A phenylalanine sits on a beta strand of the glycine cleavage system H protein from Pseudomonadota, with valines and acidic side chains for neighbors. That patch is the target here, and the binder is a helical miniprotein of 89 residues.

Target sequence: MSEIPSELRYSESHEWISQEDEGVVRVGITDHAQAQLGDLVFVELPEPGTTFAQGDACAVVESVKAASDIYCPVSGEIVEVNESLIDSPETVNNDPYSDGWLFSVKLEDADELEGLMDHEAYQEHIDE

Starting binder: SYMWRVAVHFAEFIILLMRVLGMESAVRRLEREYRILVSRGGRLFKEDLRRILEVLKEILREARGEEYAHLRRALERFIRKIEKRLREN

Computed backbone of the complex, before any changes:
Amino acid sequence: MSEIPSELRYSESHEWISQEDEGVVRVGITDHAQAQLGDLVFVELPEPGTTFAQGDACAVVESVKAASDIYCPVSGEIVEVNESLIDSPETVNNDPYSDGWLFSVKLEDADELEGLMDHEAYQEHIDE
Amino acid sequence: SYMWRVAVHFAEFIILLMRVLGMESAVRRLEREYRILVSRGGRLFKEDLRRILEVLKEILREARGEEYAHLRRALERFIRKIEKRLREN
Repeated sequence: MSEIPSELRYSESHEWISQEDEGVVRVGITDHAQAQLGDLVFVELPEPGTTFAQGDACAVVESVKAASDIYCPVSGEIVEVNESLIDSPETVNNDPYSDGWLFSVKLEDADELEGLMDHEAYQEHIDE
Repeated sequence: SYMWRVAVHFAEFIILLMRVLGMESAVRRLEREYRILVSRGGRLFKEDLRRILEVLKEILREARGEEYAHLRRALERFIRKIEKRLREN
């Protein structure tokens, strides 16, 4: 069974969102997503200062088996990326909800958070 | 530097994909440039990036067919990143 923290929000494409500071969120991939991908060997992160709309592809995670686009779950500007993942992509597999975070976003439209799934809705989503 | 780390690990990833696909000649060509890049110990030289770029474009032209689709997308991403870096002052 996949771990799904109750305090996070979730996208249909398996990104999680954690509110950090006023108007800033962290984004990563779920335990479910990392398990489906297998061991990651490379992570391509967005550049800080780049603006994305909700649903835009903004990062790539790679295993030997497959690439997966990461879609920005909210509209906003990238403010920080987890640079340690360049050297240690396996951190996403080992600690997807903490040290395995990918990037943070300064929100353009905080109302978009209300459209994201809570942990119960996400559990139902991955059970389908 | 950050871009040096990105280049090292992206090259490693491309080499890994090519080994899985059995592209021995392409592996040797990129590995040669990869070893030079690593030998710089964190310093990024534009002439190293230009040589890598040339090798990646050669490999991209060779990687025809559906079995190479994943590799082509990875190559295109690395090429774009190098080209962007070369345009910067």

Every structure and outcome below is a computational prediction, and none comes from the lab.

At the start, the binder's helix 1 lays H9, F10 and F13 against that phenylalanine, target F42, while its Y2 and R5 reach toward target E83. Helix 4 brings H70, R77 and K81 to the area around target E44 and E62. Each variant is made from the working design, meaning the best one so far, and all mutations are in the binder.

## Variant 1: K81I

Q: In predicted binding, is K81I an improvement or a regression?

A: A large regression. On helix 4, K81 lies against target E44 and forms a salt bridge with it. With isoleucine, the binder has no reliable placement. The lost charge pair may be responsible, at least in this starting sequence.

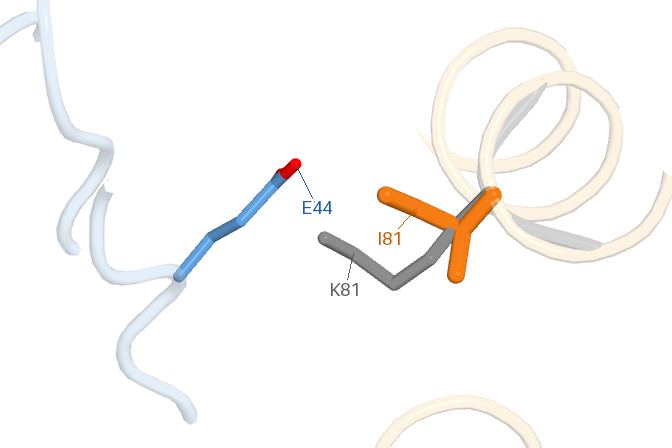
K81I beside target E44, overlaid on the earlier pose, with the old side chain gray, the new one orange and the target's residues blue. Each close-up shows one of several predicted models, with close polar atoms joined by dashes; some don't hold up in repeat predictions, and the text doesn't count them.

## Variant 2: H70R

Q: How is H70R expected to fare against the target?

A: Far better. The histidine on helix 4 hydrogen-bonds to target E62 and touches target A66. Arginine keeps the A66 contact, makes a salt bridge with E62 and hydrogen-bonds to the backbone of target S63, V64 and A66. Its broad, charged tip probably lets it serve the acid and the loop together. Elsewhere, F10 gains contact with target E44 and K81 with target E47, while L16 leaves target V64. H70R joins the working design.

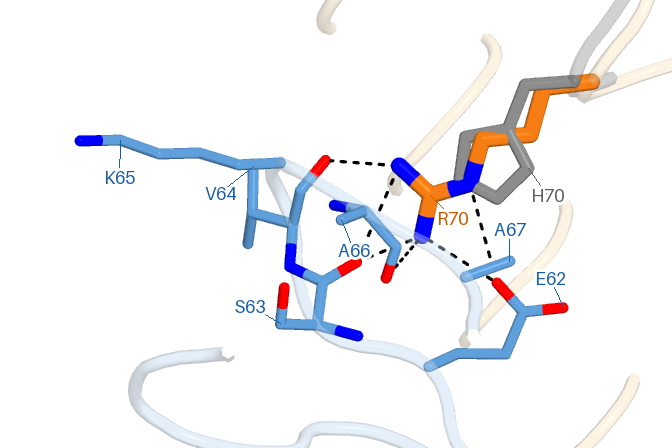
H70R with target E62 through A67.

## Variant 3: V20K

Q: If the working design acquires V20K, which way does predicted binding move?

A: Downward. V20, on helix 1, has no consistent contact with the target. Lysine reaches target V64, but binder V6 loses its packing against target I86, which may be a poor trade.

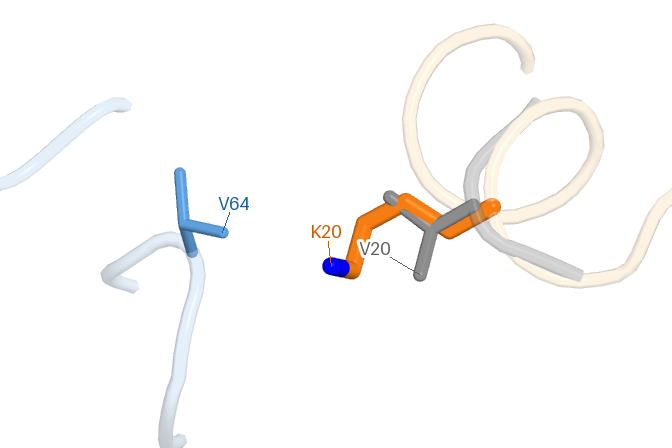
V20K near target V64.

## Variant 4: L16Y/R70L/K84L

Q: How does L16Y/R70L/K84L compare with the working design in predicted affinity?

A: It falls far short, and no dependable binding geometry emerges. Beforehand, L16 rests on target V41, R70 holds the target's E62 and adjoining loop, and K84 grazes target E47. Leucine cannot make arginine's polar bonds, so R70L is a natural suspect, though the three effects cannot be separated.

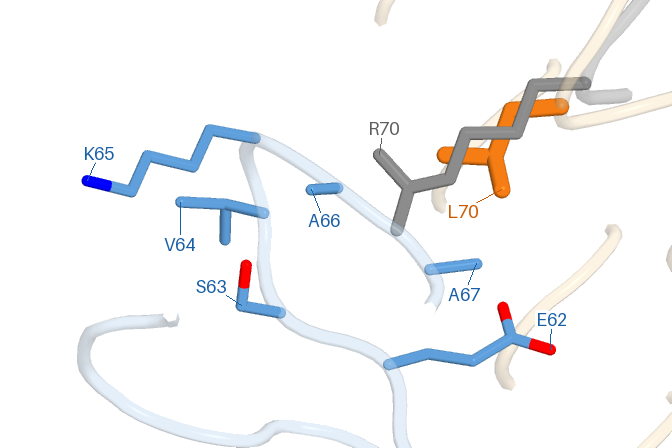
R70L with target E62 through A67.

## Variant 5: R70K

Q: Can R70K be regarded as beneficial for engaging the target?

A: No, it is predicted to be very detrimental. Lysine keeps the positive charge, yet the complex becomes uncertain. Charge alone seems insufficient: lysine's amine probably cannot span target E62 and the loop backbone as arginine's flat guanidinium group does.

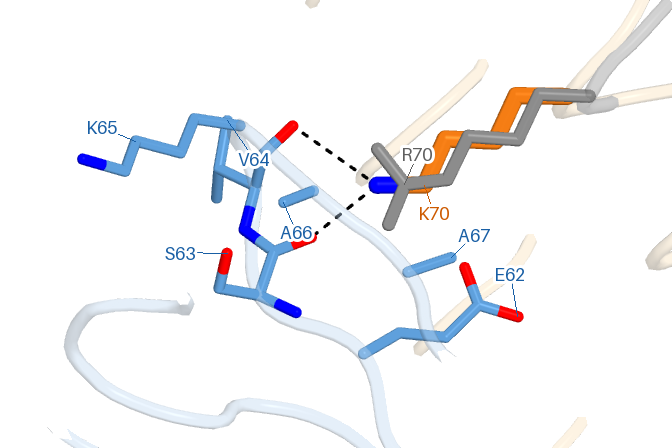
R70K beside target E62 and the S63 to A66 loop.

## Variant 6: R70Q

Q: Is R70Q a step forward or back in modelled binding?

A: A long step back, with no convincing bound arrangement. Glutamine can donate hydrogen bonds, but it is shorter than arginine and neutral. It cannot form the salt bridge to target E62 and may not reach the loop.

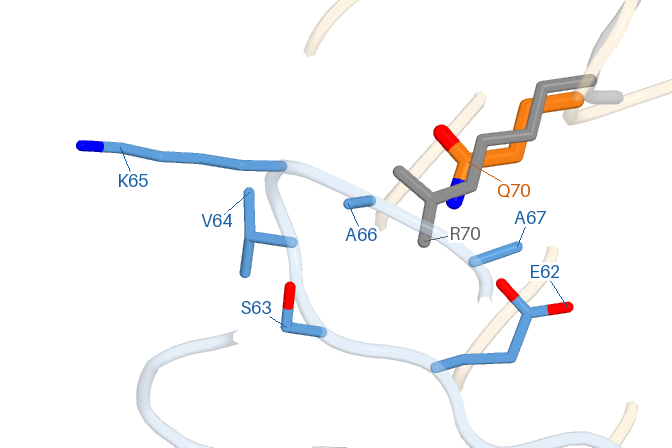
R70Q overlaid on the earlier pose, with target E62 through A67.

## Variant 7: Y2F/F10R/R77A

Q: How does Y2F/F10R/R77A fare in the prediction?

A: Far worse. In the working design, Y2 lies against target E83 and I86, and F10 against target F42 and E44. R77 rests on target V60 while bridging target E44 and E62. The variant removes a hydroxyl, trades a ring for a charge and deletes that bridge. Its placement is unresolved, and no single mutation can take the blame.

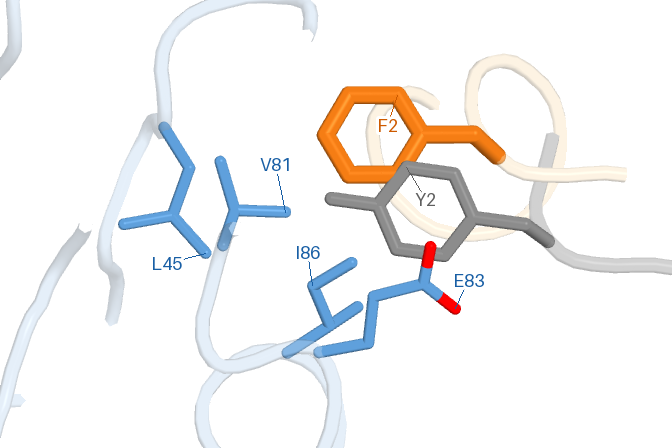
Y2F with target L45, V81, E83 and I86.

## Variant 8: L17F/R70K/R77H

Q: Where would L17F/R70K/R77H be expected to move binding?

A: Sharply downward. L17 has no regular target partner, but both arginines pair with target E62, and the variant finds no trustworthy fit. R70K causes a large drop by itself, so we learn little about the other mutations.

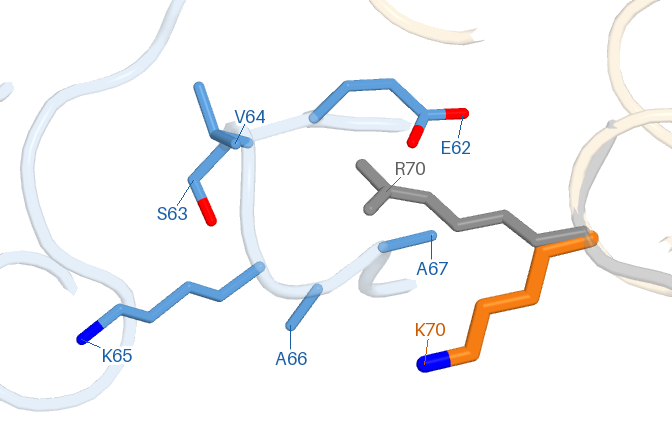
R70K superimposed on the earlier pose, beside target E62 through A67.

## Variant 9: R5M/F10Y/K81N

Q: How does the computed affinity of R5M/F10Y/K81N compare with the working design's?

A: It falls short. M5 touches target I86 but gives up arginine's salt bridges to target E83 and D87 and its backbone hydrogen bond. N81 loses the lysine's pairing with target E44 and E47. Meanwhile, Y10 keeps the ring packing and adds a hydrogen bond to target E44, and binder R85 picks up target E47. The losses plausibly outweigh these gains on so acidic a surface.

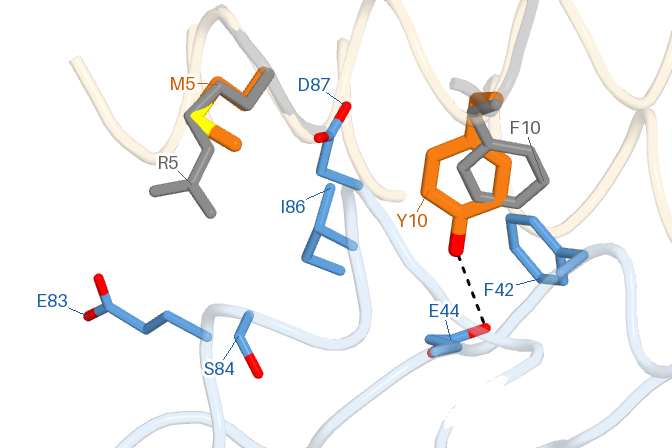
R5M and F10Y with target F42, E44, E83, I86 and D87.

## Variant 10: R70A

Q: Is R70A predicted to help the binder engage the target?

A: No, it is highly detrimental. Alanine's methyl group offers nothing to replace the bonds to target E62 and the loop backbone, and the binder's position becomes doubtful. This supports the idea that the site favors arginine's reach and bonding pattern together.

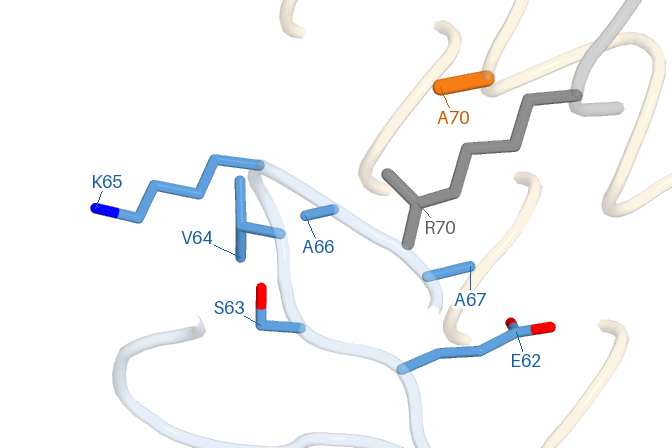
R70A facing target E62 through A67.

## Variant 11: W4Y/H9R/K81F

Q: For predicted binding, is W4Y/H9R/K81F an improvement or a regression?

A: An improvement. R9 keeps histidine's packing against target F42, I86 and D87, and turns the hydrogen bond with D87 into a salt bridge. Position 4 makes no lasting contact either way. F81 gives up the lysine's links to target E44 and E47, but binder K84 and R85 now pair with E47. The new salt bridges could explain the gain, although no mutation is tested alone. All three enter the working design.

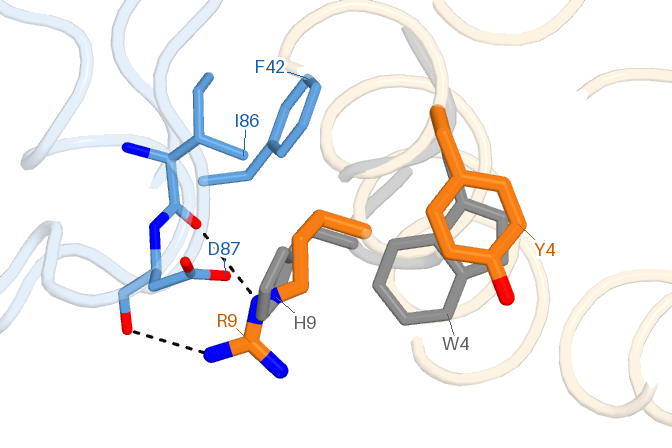
H9R and W4Y, with target F42, I86 and D87.

## Variant 12: Y2E

Q: How is Y2E predicted to fare against the new working design?

A: Far worse. Y2, at the start of helix 1, now nestles against target V81, E83 and I86. With glutamate, no clear docking emerges. It likely suffers both from losing the ring's packing and from bringing a negative charge close to target E83.

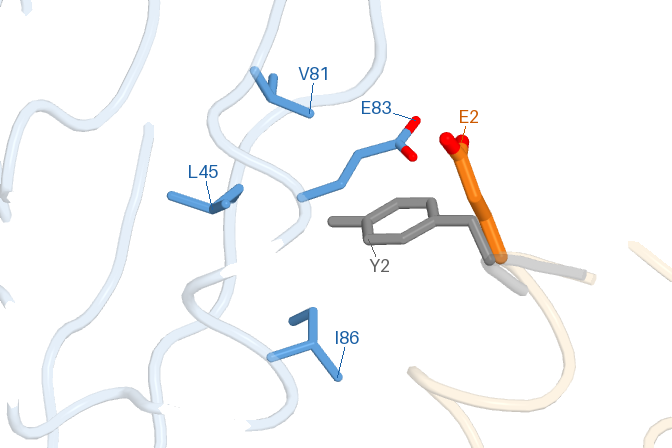
Y2E overlaid on the earlier pose, with target L45, V81, E83 and I86.

## Variant 13: F13I

Q: If the working design takes on F13I, which way does modelled binding go?

A: Steeply downward. F13, on helix 1, covers target V41, F42 and E62, whereas isoleucine only brushes them. A new contact between binder M3 and target E47 does not compensate. Being hydrophobic is apparently not enough without the ring's length and flat face.

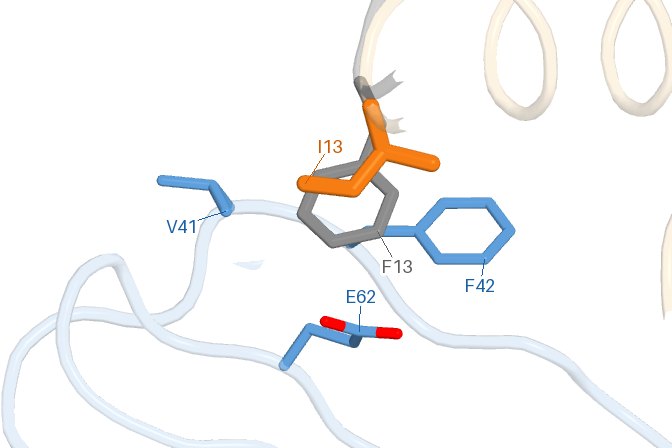
F13I against target V41, F42 and E62.

## Variant 14: F10V/R19E/F78L

Q: How does F10V/R19E/F78L measure up in expected affinity?

A: It falls well below the working design and has no credible placement. Of the original residues, only F10 consistently touches the target, at F42 and E44. That points toward F10V, though the other mutations could act through the binder's fold or overall charge.

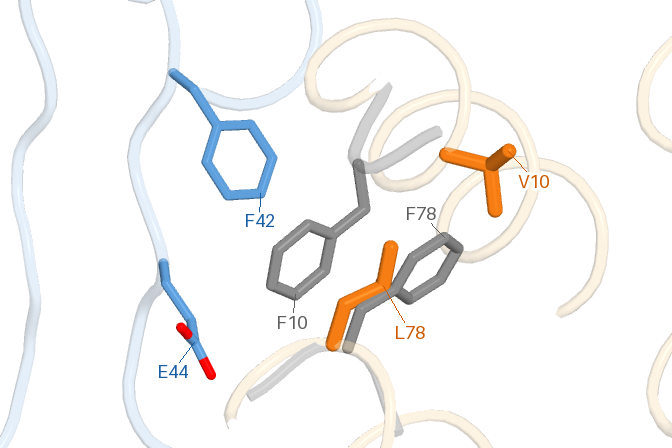
F10V and F78L overlaid on the earlier pose, with target F42 and E44.

## Variant 15: F10V

Q: Can F10V alone be considered beneficial?

A: No, the prediction is strongly unfavorable. Valine still touches target F42 but no longer reaches target E44, and binder K84 loses its packing against target E47. This mutation is enough for a large drop, probably because a small, branched side chain covers too little of the strand.

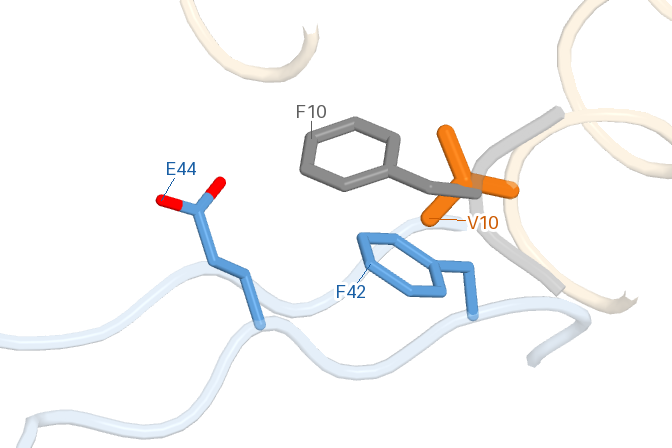
F10V beside target F42 and E44.

## Variant 16: F13S

Q: Does F13S advance predicted binding or set it back?

A: It is a major setback. Serine touches target F42 and hydrogen-bonds to target E62, but the packing against target V41 and E62 disappears. As with isoleucine, the missing ring is the likely cost, and a polar bond does not repay it.

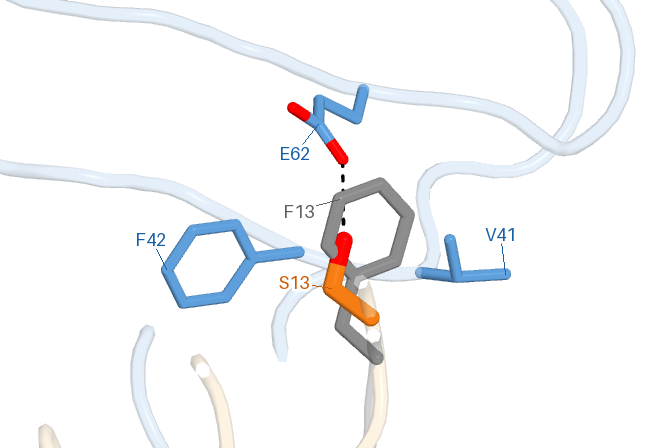
F13S with target V41, F42 and E62.

## Variant 17: Y2L/F10Y/K84I

Q: How is Y2L/F10Y/K84I expected to fare?

A: Much worse. L2 retains contact with target E83 and I86 but loses target V81, and I84 drops the packing and salt bridge with target E47. Y10 again keeps its packing and hydrogen-bonds to target E44. Either loss could matter, and the tyrosine's own effect remains unknown.

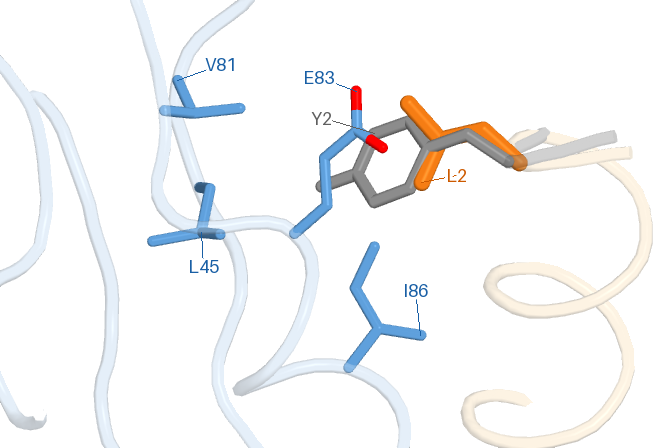
Y2L with target L45, V81, E83 and I86.

## Variant 18: R5K

Q: With R5K added, which direction would predicted binding move?

A: Probably nowhere; it stays about level. Lysine preserves the salt bridge from helix 1 to target D87 and loses the hydrogen bond to target E83's backbone. Positive charge seems to be the main requirement here. The working design keeps R5.

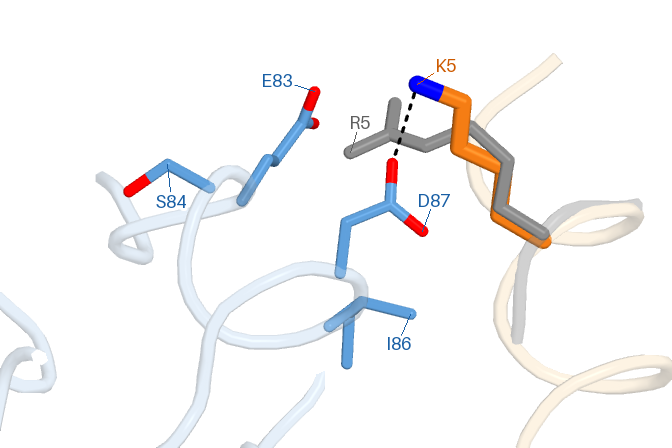
R5K near target E83, S84, I86 and D87.

## What this target wants

The best design is the starting binder with W4Y/H9R/H70R/K81F. It is predicted to bind far better than the start, with a confidently modelled interface.

Final binder: SYMYRVAVRFAEFIILLMRVLGMESAVRRLEREYRILVSRGGRLFKEDLRRILEVLKEILREARGEEYARLRRALERFIRFIEKRLREN

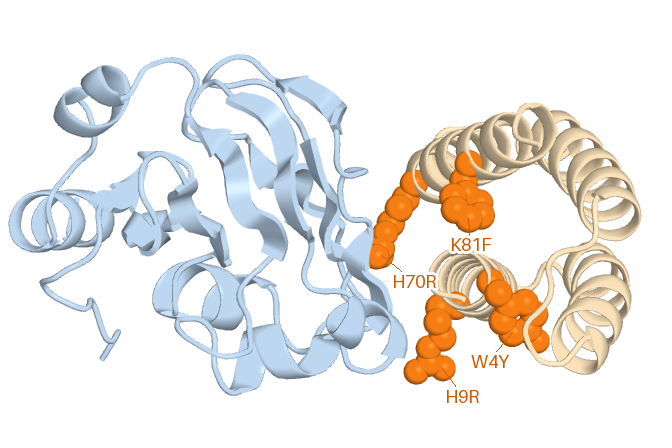
The whole final complex, with the target pale blue, the binder pale orange and side chains that differ from the start as orange spheres.

The predictions favor aromatic packing surrounded by positive charge. On helix 1, F10 and F13 cover the strand around target F42, and each smaller replacement tested alone costs a great deal. Y2 and V6 extend the packing to target I86.

The clearest single gain is arginine at binder position 70, where it engages both target E62 and the neighboring loop backbone. Other basic residues meet the remaining acids: R5 and R9 pair with target D87, R77 with target E44 and E62, and K84 and R85 with target E47. Lysine serves about as well at position 5. The case for positions 9, 77, 84 and 85 is less direct, since none is mutated alone. Position 81 is ambiguous, as isoleucine does badly while phenylalanine is carried along in an improved variant.

The predictions argue against shrinking the rings at binder positions 10 and 13, placing an acid at position 2, or removing salt bridges without replacing them. They also favor keeping arginine at position 70, where even lysine is a poor substitute.